# Mutating a nanobody against an anti-sigma factor antagonist

Target, an anti-sigma factor antagonist from Pseudomonadota: MDVKTSEQSGIKIVAVSGEVDLSTSPQVRDALLDCILGGSSVVVDLSQVAYIDSSGVASLVEAFQNAKSRGQGFALANVGETPLRVLQLARLDQVFVIHDAVDDAVSSMS

Starting nanobody (VHH): QVQLVESGGGLVQAGGSLRLSCTASGYSISGFILAWYRQAPGKERELVAAIFTETTTLYADSVKGRFTISRDNTKNTVSLQMDSLKPEDTAVYYCNALDVPRRPGYYRQFWGQGTQVTVSS

In silico complex, binder last:
């Protein structure tokens, strides 16, 4: 599992690869919170994420709520079929802003 | 076979409080995403509150600050403390448990039968 952070138009892009589970979700959470506490709006690029469990979902929810409380944007991009099903079962597809592509998510935050 | 049983619903005056409880039997719900939903007459079922692993919680804006979700894994229970109740909170409240396995596998979702909450003026 790998987490890479970049920037586009003043928005932090946090790209995650691999499975997001109990052992790996703290790294994702920390990367997202670093961006948010640093004052940035965030797009989470999930294009390389094959699976996410309840720990991974909790990490995304925590980051979302921190961003929201600070008036910062938070969106998911490139959510694969399997992680999207997890979000839908938890009804988080109606909570998170989800875009097909990173560029779309960044544009929505400008 | 997981069975979810809600309790604690009833009739209460506006400004009052109720505590809903949902107990699971058959399987441990430790590690499940647990939630309360509600459905008022003529409306779609909506998320009220959810509690994720590690005590992360999420609330609908309409109940934030008034409702508190909690879980007790040793009692296999999720609860919803509802304070400062309004007539708009009148609905059937449903307990929900979602099993998202730590490894790719079967997703399982369980619903209770619901408990009526009625808030009078």
């Amino acid at each position: 599992m790998d987490v890479k952070t970049s920037e586009q138009s003043g928005i932090k892009i946090v790209a995650v690869s691999g499975e997001v589970d109990l052992s790996t979700s703290p790294q994702v959470r920390d990367a997202l919170l670093d961006c948010i506490l640093g004052g940035s709006s965030v797009v989470v690029d999930l294009s390389q994420v094959a699976y996410i469990d309840s720990s991974g979902v909790a990490s995304l929810v925590e980051a979302f709520q921190n961003a929201k409380s600070r008036g910062q944007g938070f969106a998911l991009a490139n959510v694969g079929e399997t992680p999207l099903r997890v979000l839908q079962l938890a009804r988080l597809d109606q909570v998170f802003v989800i875009h097909d592509a990173v560029d779309d998510a960044v544009s929505s935050m400008s | 076979q997981v069975q979810l049983v809600e309790s604690g619903g009833g009739l209460v005056q506006a400004g009052g409080s109720l505590r809903l409880s949902c107990t699971a039997s058959g399987y441990s719900i430790s590690g499940f995403i647990l939630a309360w939903y509600r459905q008022a007459p003529g409306k779609e079922r909506e998320l009220v509150a959810a509690i994720f692993t590690e005590t992360t919680t999420l609330y609908a804006d309409s109940v934030k600050g008034r409702f508190t979700i909690s879980r007790d894994n040793t009692k296999n229970t999720v609860s919803l403390q509802m304070d400062s109740l309004k007539p708009e909170d009148t609905a059937v409240y449903y307990c929900n448990a979602l099993d998202v396995p730590r490894r790719p596998g079967y997703y399982r979702q369980f619903w209770g039968q619901g408990t009526q909450v009625t808030v009078s003026s």

The site is mostly helical. Target residues V57, A58, V61, V86, L89, A90, L92 and V95 form a hydrophobic surface, accompanied by polar S54, E62, Q65 and R85 and by loops carrying E19, D21, Y51, D53 and R91. Numbering is sequential along each chain and follows no antibody scheme.

Nothing here is measured: all structures and effects on binding are computed. Each variant is compared with the working design, the best one so far.

## 1. T57A

Binder T57, in CDR2, hydrogen-bonds through its backbone to target Q65. Alanine here is predicted to strengthen binding, and the variant becomes the working design.

A57 keeps that bond, which needs no threonine side chain. Meanwhile, CDR3 rearranges: R102 gains salt bridges to target E19 and D21, V100 replaces P101 in a backbone hydrogen bond to target Y51, and P104 leaves that ring. The local contacts do not explain the gain.

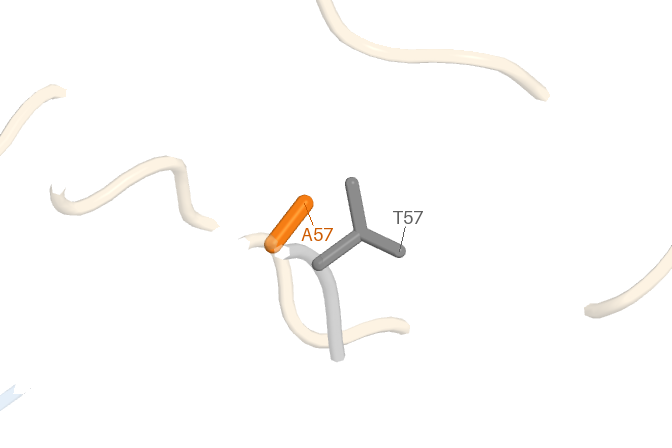
T57A, with the old side chain gray and the new one orange; target residues, blue in close-ups, are too distant to appear here. The close-ups each come from a single predicted structure, whose polar contacts are dashed; the discussion ignores those that don't recur across predictions.

## 2. L58Y

Binder L58, in CDR2, rests against target V61 and V95. With tyrosine in its place, predicted binding is essentially unchanged, and leucine stays.

Y58 touches only V95, while framework L47 gains contact with target R91. The larger ring appears to offer no net advantage.

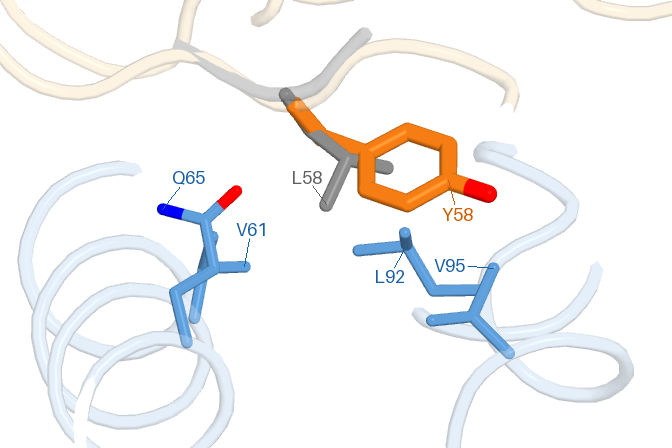
L58Y beside target V61, Q65, L92 and V95.

## 3. L98P

Binder L98, in CDR3, lies against target L89 and A90. The proline variant is predicted to bind far worse and is discarded.

P98 reaches only L89. Binder V100 loses its backbone bond to target Y51, and binder Y107 leaves L89. Proline restricts the backbone and lacks an amide hydrogen, so it may distort the start of CDR3.

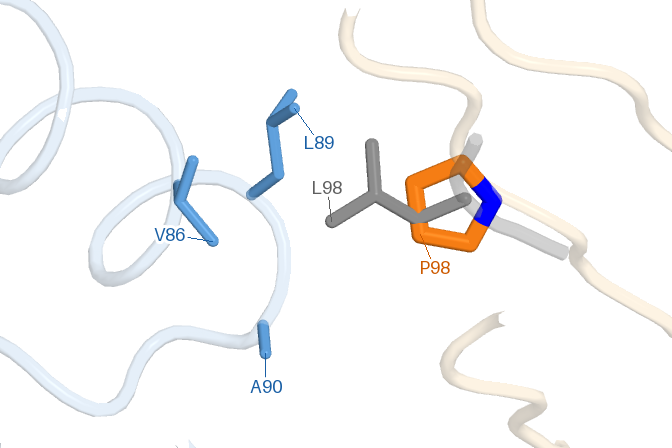
L98P with target V86, L89 and A90.

## 4. L98F

The same leucine, in contact with target L89 and A90, becomes phenylalanine. Predicted binding is sharply reduced, so L98 remains.

F98 touches target V86 and L89, with no contact changes elsewhere. Since the side chain is still hydrophobic, the likely difficulty is the size and shape of the ring.

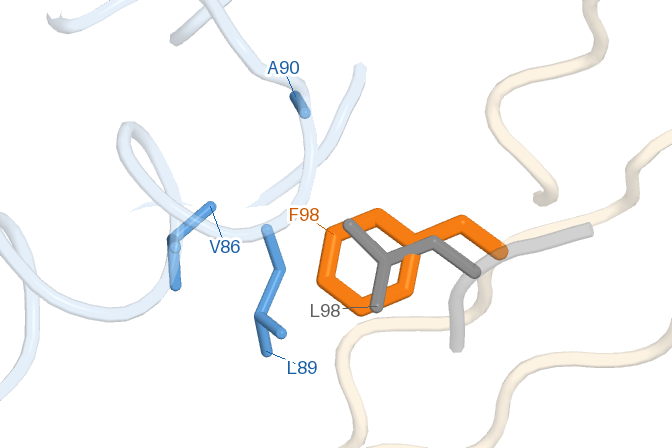
L98F with target V86, L89 and A90.

## 5. I33Y and T56R

Binder I33, in CDR1, touches target S54, and binder T56, in CDR2, touches target A58 and V61. Mutating them to tyrosine and arginine is predicted to weaken binding greatly, and neither change is kept.

Y33 moves to target V57 and A90. R56 forms a salt bridge with target E62 but also approaches the like charge of target R29, and several backbone hydrogen bonds change partners. Repulsion or added bulk could be responsible, but the two mutations cannot be separated.

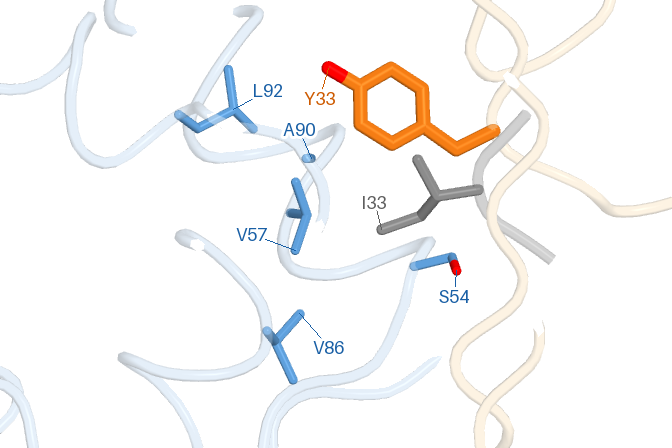
I33Y among target S54, V57, V86, A90 and L92.

## 6. P101T

Binder P101, in CDR3, only grazes target Y51. The threonine variant ranks higher and becomes the working design.

T101 makes no lasting target contact. Binder V100 gains contact with target S54 and binder P104 with target Y51, while binder R102 loses Y51 and both salt bridges. Removing proline may let the loop settle more favorably, although these mixed changes give no clear explanation.

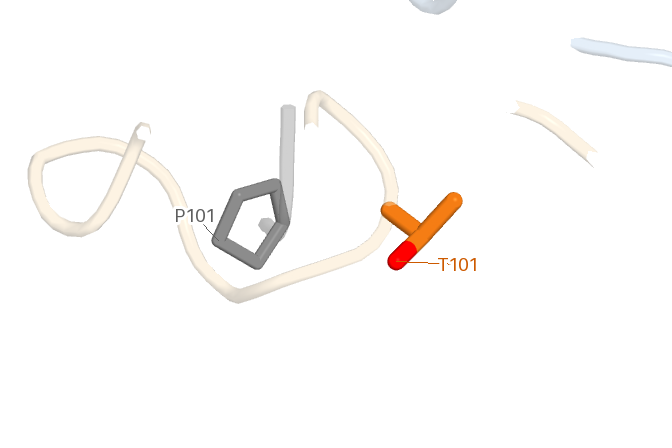
P101T, with no target residue near enough to be drawn.

## 7. V100W

Binder V100, in CDR3, sits among target D53, S54 and V86. Tryptophan here is predicted to bind much worse, and valine is retained.

W100 keeps those neighbors and adds target V57 and A90. However, binder F52 loses its backbone hydrogen bond to S54, and binder Y107 leaves target T82. The bulky indole probably gains its reach by displacing other parts of the interface.

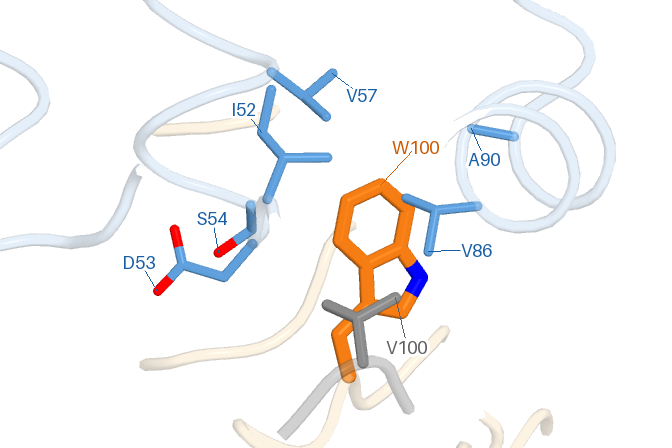
V100W among target I52, D53, S54, V57, V86 and A90.

## 8. F52Y

Binder F52, in CDR2, covers target V57, A58, V61 and L92 and makes a backbone hydrogen bond to S54. Tyrosine leaves predicted binding about the same and is not adopted.

Y52 reproduces all these contacts, and binder I33 also reaches V57. The shared aromatic ring seems to do the work, with the hydroxyl merely tolerated.

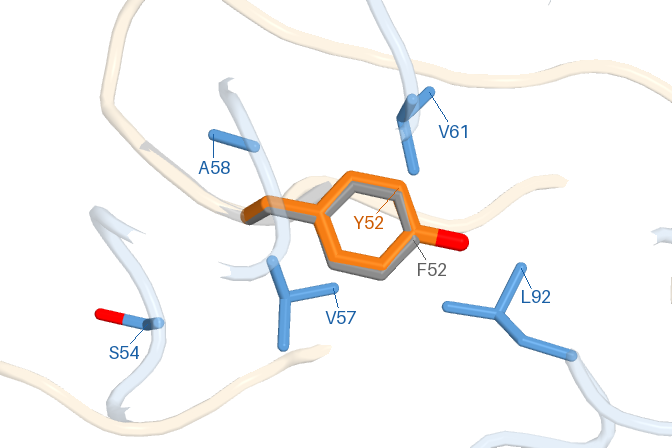
F52Y against target S54, V57, A58, V61 and L92.

## 9. Q109M

Binder Q109, in CDR3, makes marginal contact with target L89. The methionine variant ranks about level, so the working design stands.

M109 settles against L89, a reasonable hydrophobic pairing, but this contact may be too peripheral to matter.

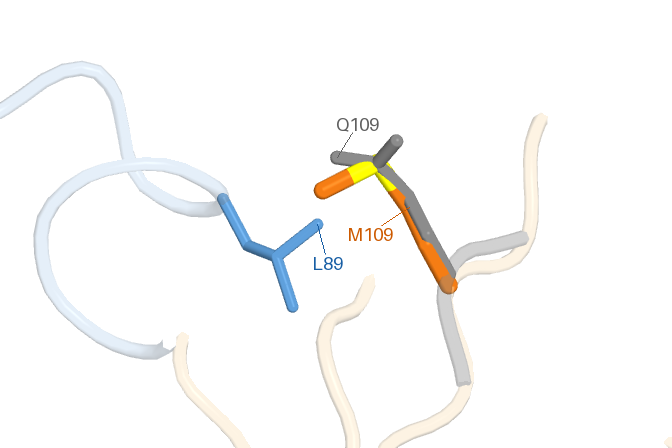
Q109M next to target L89.

## 10. G31F and F52V

Binder G31, in CDR1, and F52 both make backbone hydrogen bonds to target S54, and F52 also covers target V57, A58, V61 and L92. With phenylalanine at 31 and valine at 52, the variant ranks far lower and is dropped.

The complex cannot be modelled reliably, so its contacts are unknown. Bulk replacing glycine could crowd CDR1, and valine could leave the hydrophobic patch underfilled, but neither mutation can be singled out.

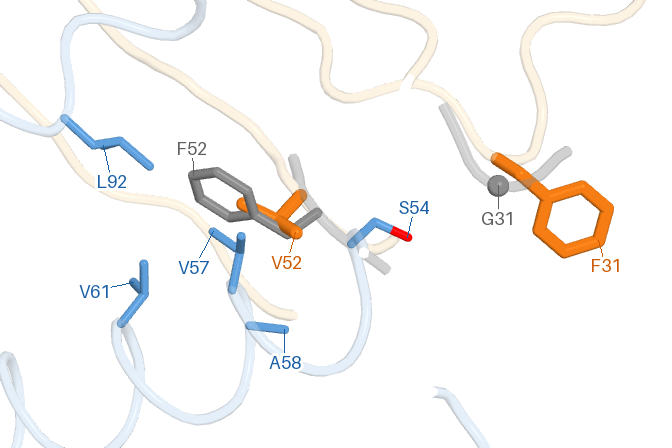
G31F and F52V with target S54, V57, A58, V61 and L92.

## 11. L98P and V100L

Binder L98 contacts target L89 and A90, while binder V100 contacts target D53, S54 and V86. Proline and leucine at these positions greatly reduce predicted binding, and both are rejected.

P98 retains only L89, L100 retains only V86, and binder P104 leaves target Y51. L98P was already damaging alone and may account for the loss. V100L does not rescue it, and its own effect is unknown.

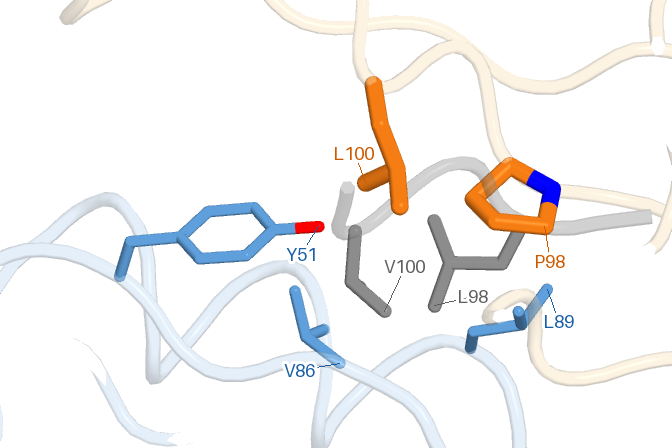
L98P and V100L near target Y51, V86 and L89, with the old binder laid onto the new pose.

## 12. Y106P and Y107P

In CDR3, Y106 has no stable target contact, while Y107 lies against target T82, R85 and V86. Replacing both with proline is predicted to strengthen binding, and the pair enters the working design.

P106 brushes R85, and P107 meets target R85, V86 and L89. Binder R103 gains salt bridges to target E19 and D21, binder I33 reaches target V57, and binder P104 leaves target Y51. The prolines may hold the loop in a shape that presents R103 to the acidic pair, though neither can be credited alone.

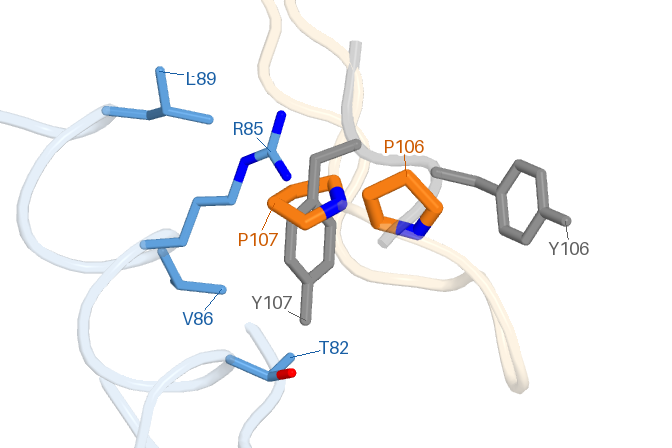
Y106P and Y107P beside target T82, R85, V86 and L89.

## 13. F52Y and P107A

Binder F52 covers the patch around target V57 and L92, and binder P107 touches target R85, V86 and L89. With tyrosine and alanine respectively, predicted binding is about unchanged, and neither is carried forward.

Y52 keeps the hydrophobic contacts but loses the backbone bond to target S54, and A107 only skims V86 and L89. Close packing at 107 therefore appears dispensable.

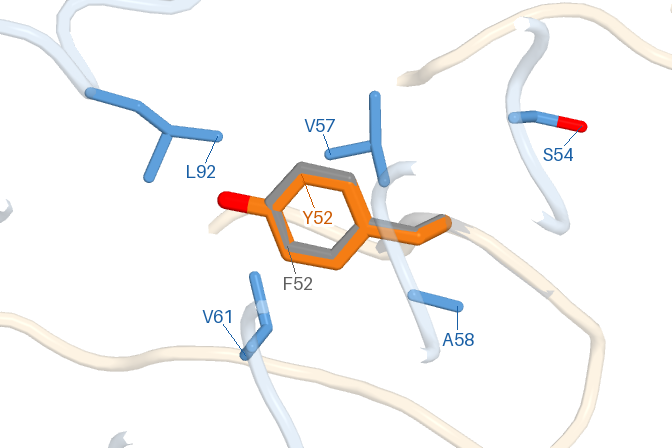
F52Y with target S54, V57, A58, V61 and L92.

## 14. L98V

Binder L98, still against target L89 and A90, is shortened to valine. The variant is predicted to bind about equally well, and leucine stays.

V98 touches only L89, but binder I33 shifts from target V57 to A90, and binder Q109 closes on L89. Proline and phenylalanine also lose A90, so that contact alone is unlikely to explain their penalties. Valine probably fits because it neither adds bulk nor imposes proline's backbone constraints.

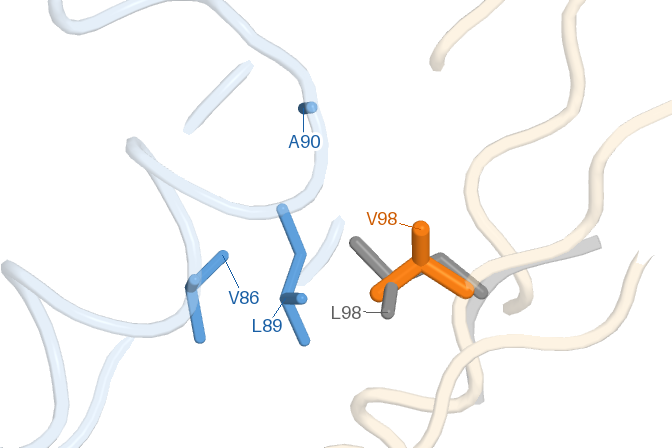
L98V with target V86, L89 and A90.

## 15. F52L

Binder F52, spanning target V57, A58, V61 and L92, becomes leucine. This is predicted to weaken binding, and phenylalanine is kept.

L52 holds the backbone bond to target S54 and most of the patch but no longer reaches L92. New contacts from binder L58 to L92 and from binder T56 to target E62, including a hydrogen bond, apparently do not compensate. This surface seems to prefer a broad aromatic ring.

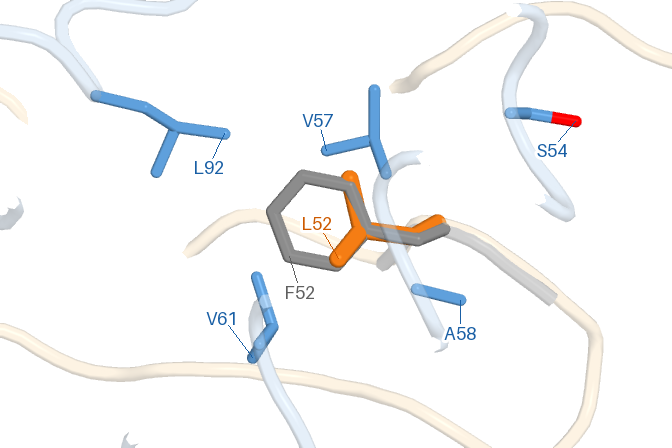
F52L against target S54, V57, A58, V61 and L92.

## 16. F52Y and P106D

Binder F52 occupies the same hydrophobic patch, while binder P106 lightly touches target R85. The variant with tyrosine and aspartate ranks about the same, leaving the working design in place.

Y52 preserves the contacts of phenylalanine. D106 makes no persistent target contact, despite the opposite charge of R85. Proline at 106 thus seems unnecessary, at least in this combination.

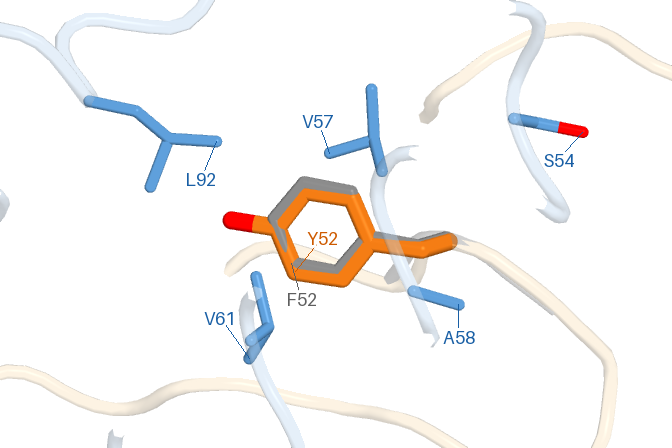
F52Y beside target S54, V57, A58, V61 and L92.

## The final design and what the target favors

The best design is variant 12, which carries T57A, P101T, Y106P and Y107P. It is predicted to bind far better than the start, and its interface is modelled with confidence.

Final sequence: QVQLVESGGGLVQAGGSLRLSCTASGYSISGFILAWYRQAPGKERELVAAIFTETTALYADSVKGRFTISRDNTKNTVSLQMDSLKPEDTAVYYCNALDVTRRPGPPRQFWGQGTQVTVSS

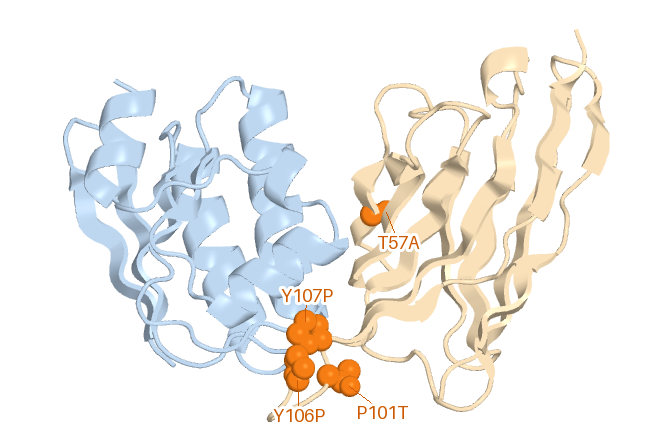
The final complex, with the target pale blue, the binder pale orange and side chains that differ from the start as orange spheres.

The predictions favor hydrophobic side chains of matched size on the target's helices. Binder position 52 suits phenylalanine or tyrosine over target V57, A58, V61 and L92. Position 98 suits leucine or valine against target L89, and position 100 a compact valine among target D53, S54 and V86. Around these, binder G31 and F52 make backbone hydrogen bonds to target S54, binder A57 to target Q65, and binder V100 to target Y51, while binder R103 pairs with target E19 and D21.

The predicted gains arise outside that hydrophobic core, from alanine at 57, threonine at 101 and the proline pair at 106 and 107, possibly through loop shape. Either proline can be replaced alongside F52Y with little effect. The predictions disfavor proline or phenylalanine at 98, tryptophan at 100 and leucine at 52, as well as the pairs I33Y with T56R and G31F with F52V. Touching more of the target does not by itself improve predicted binding.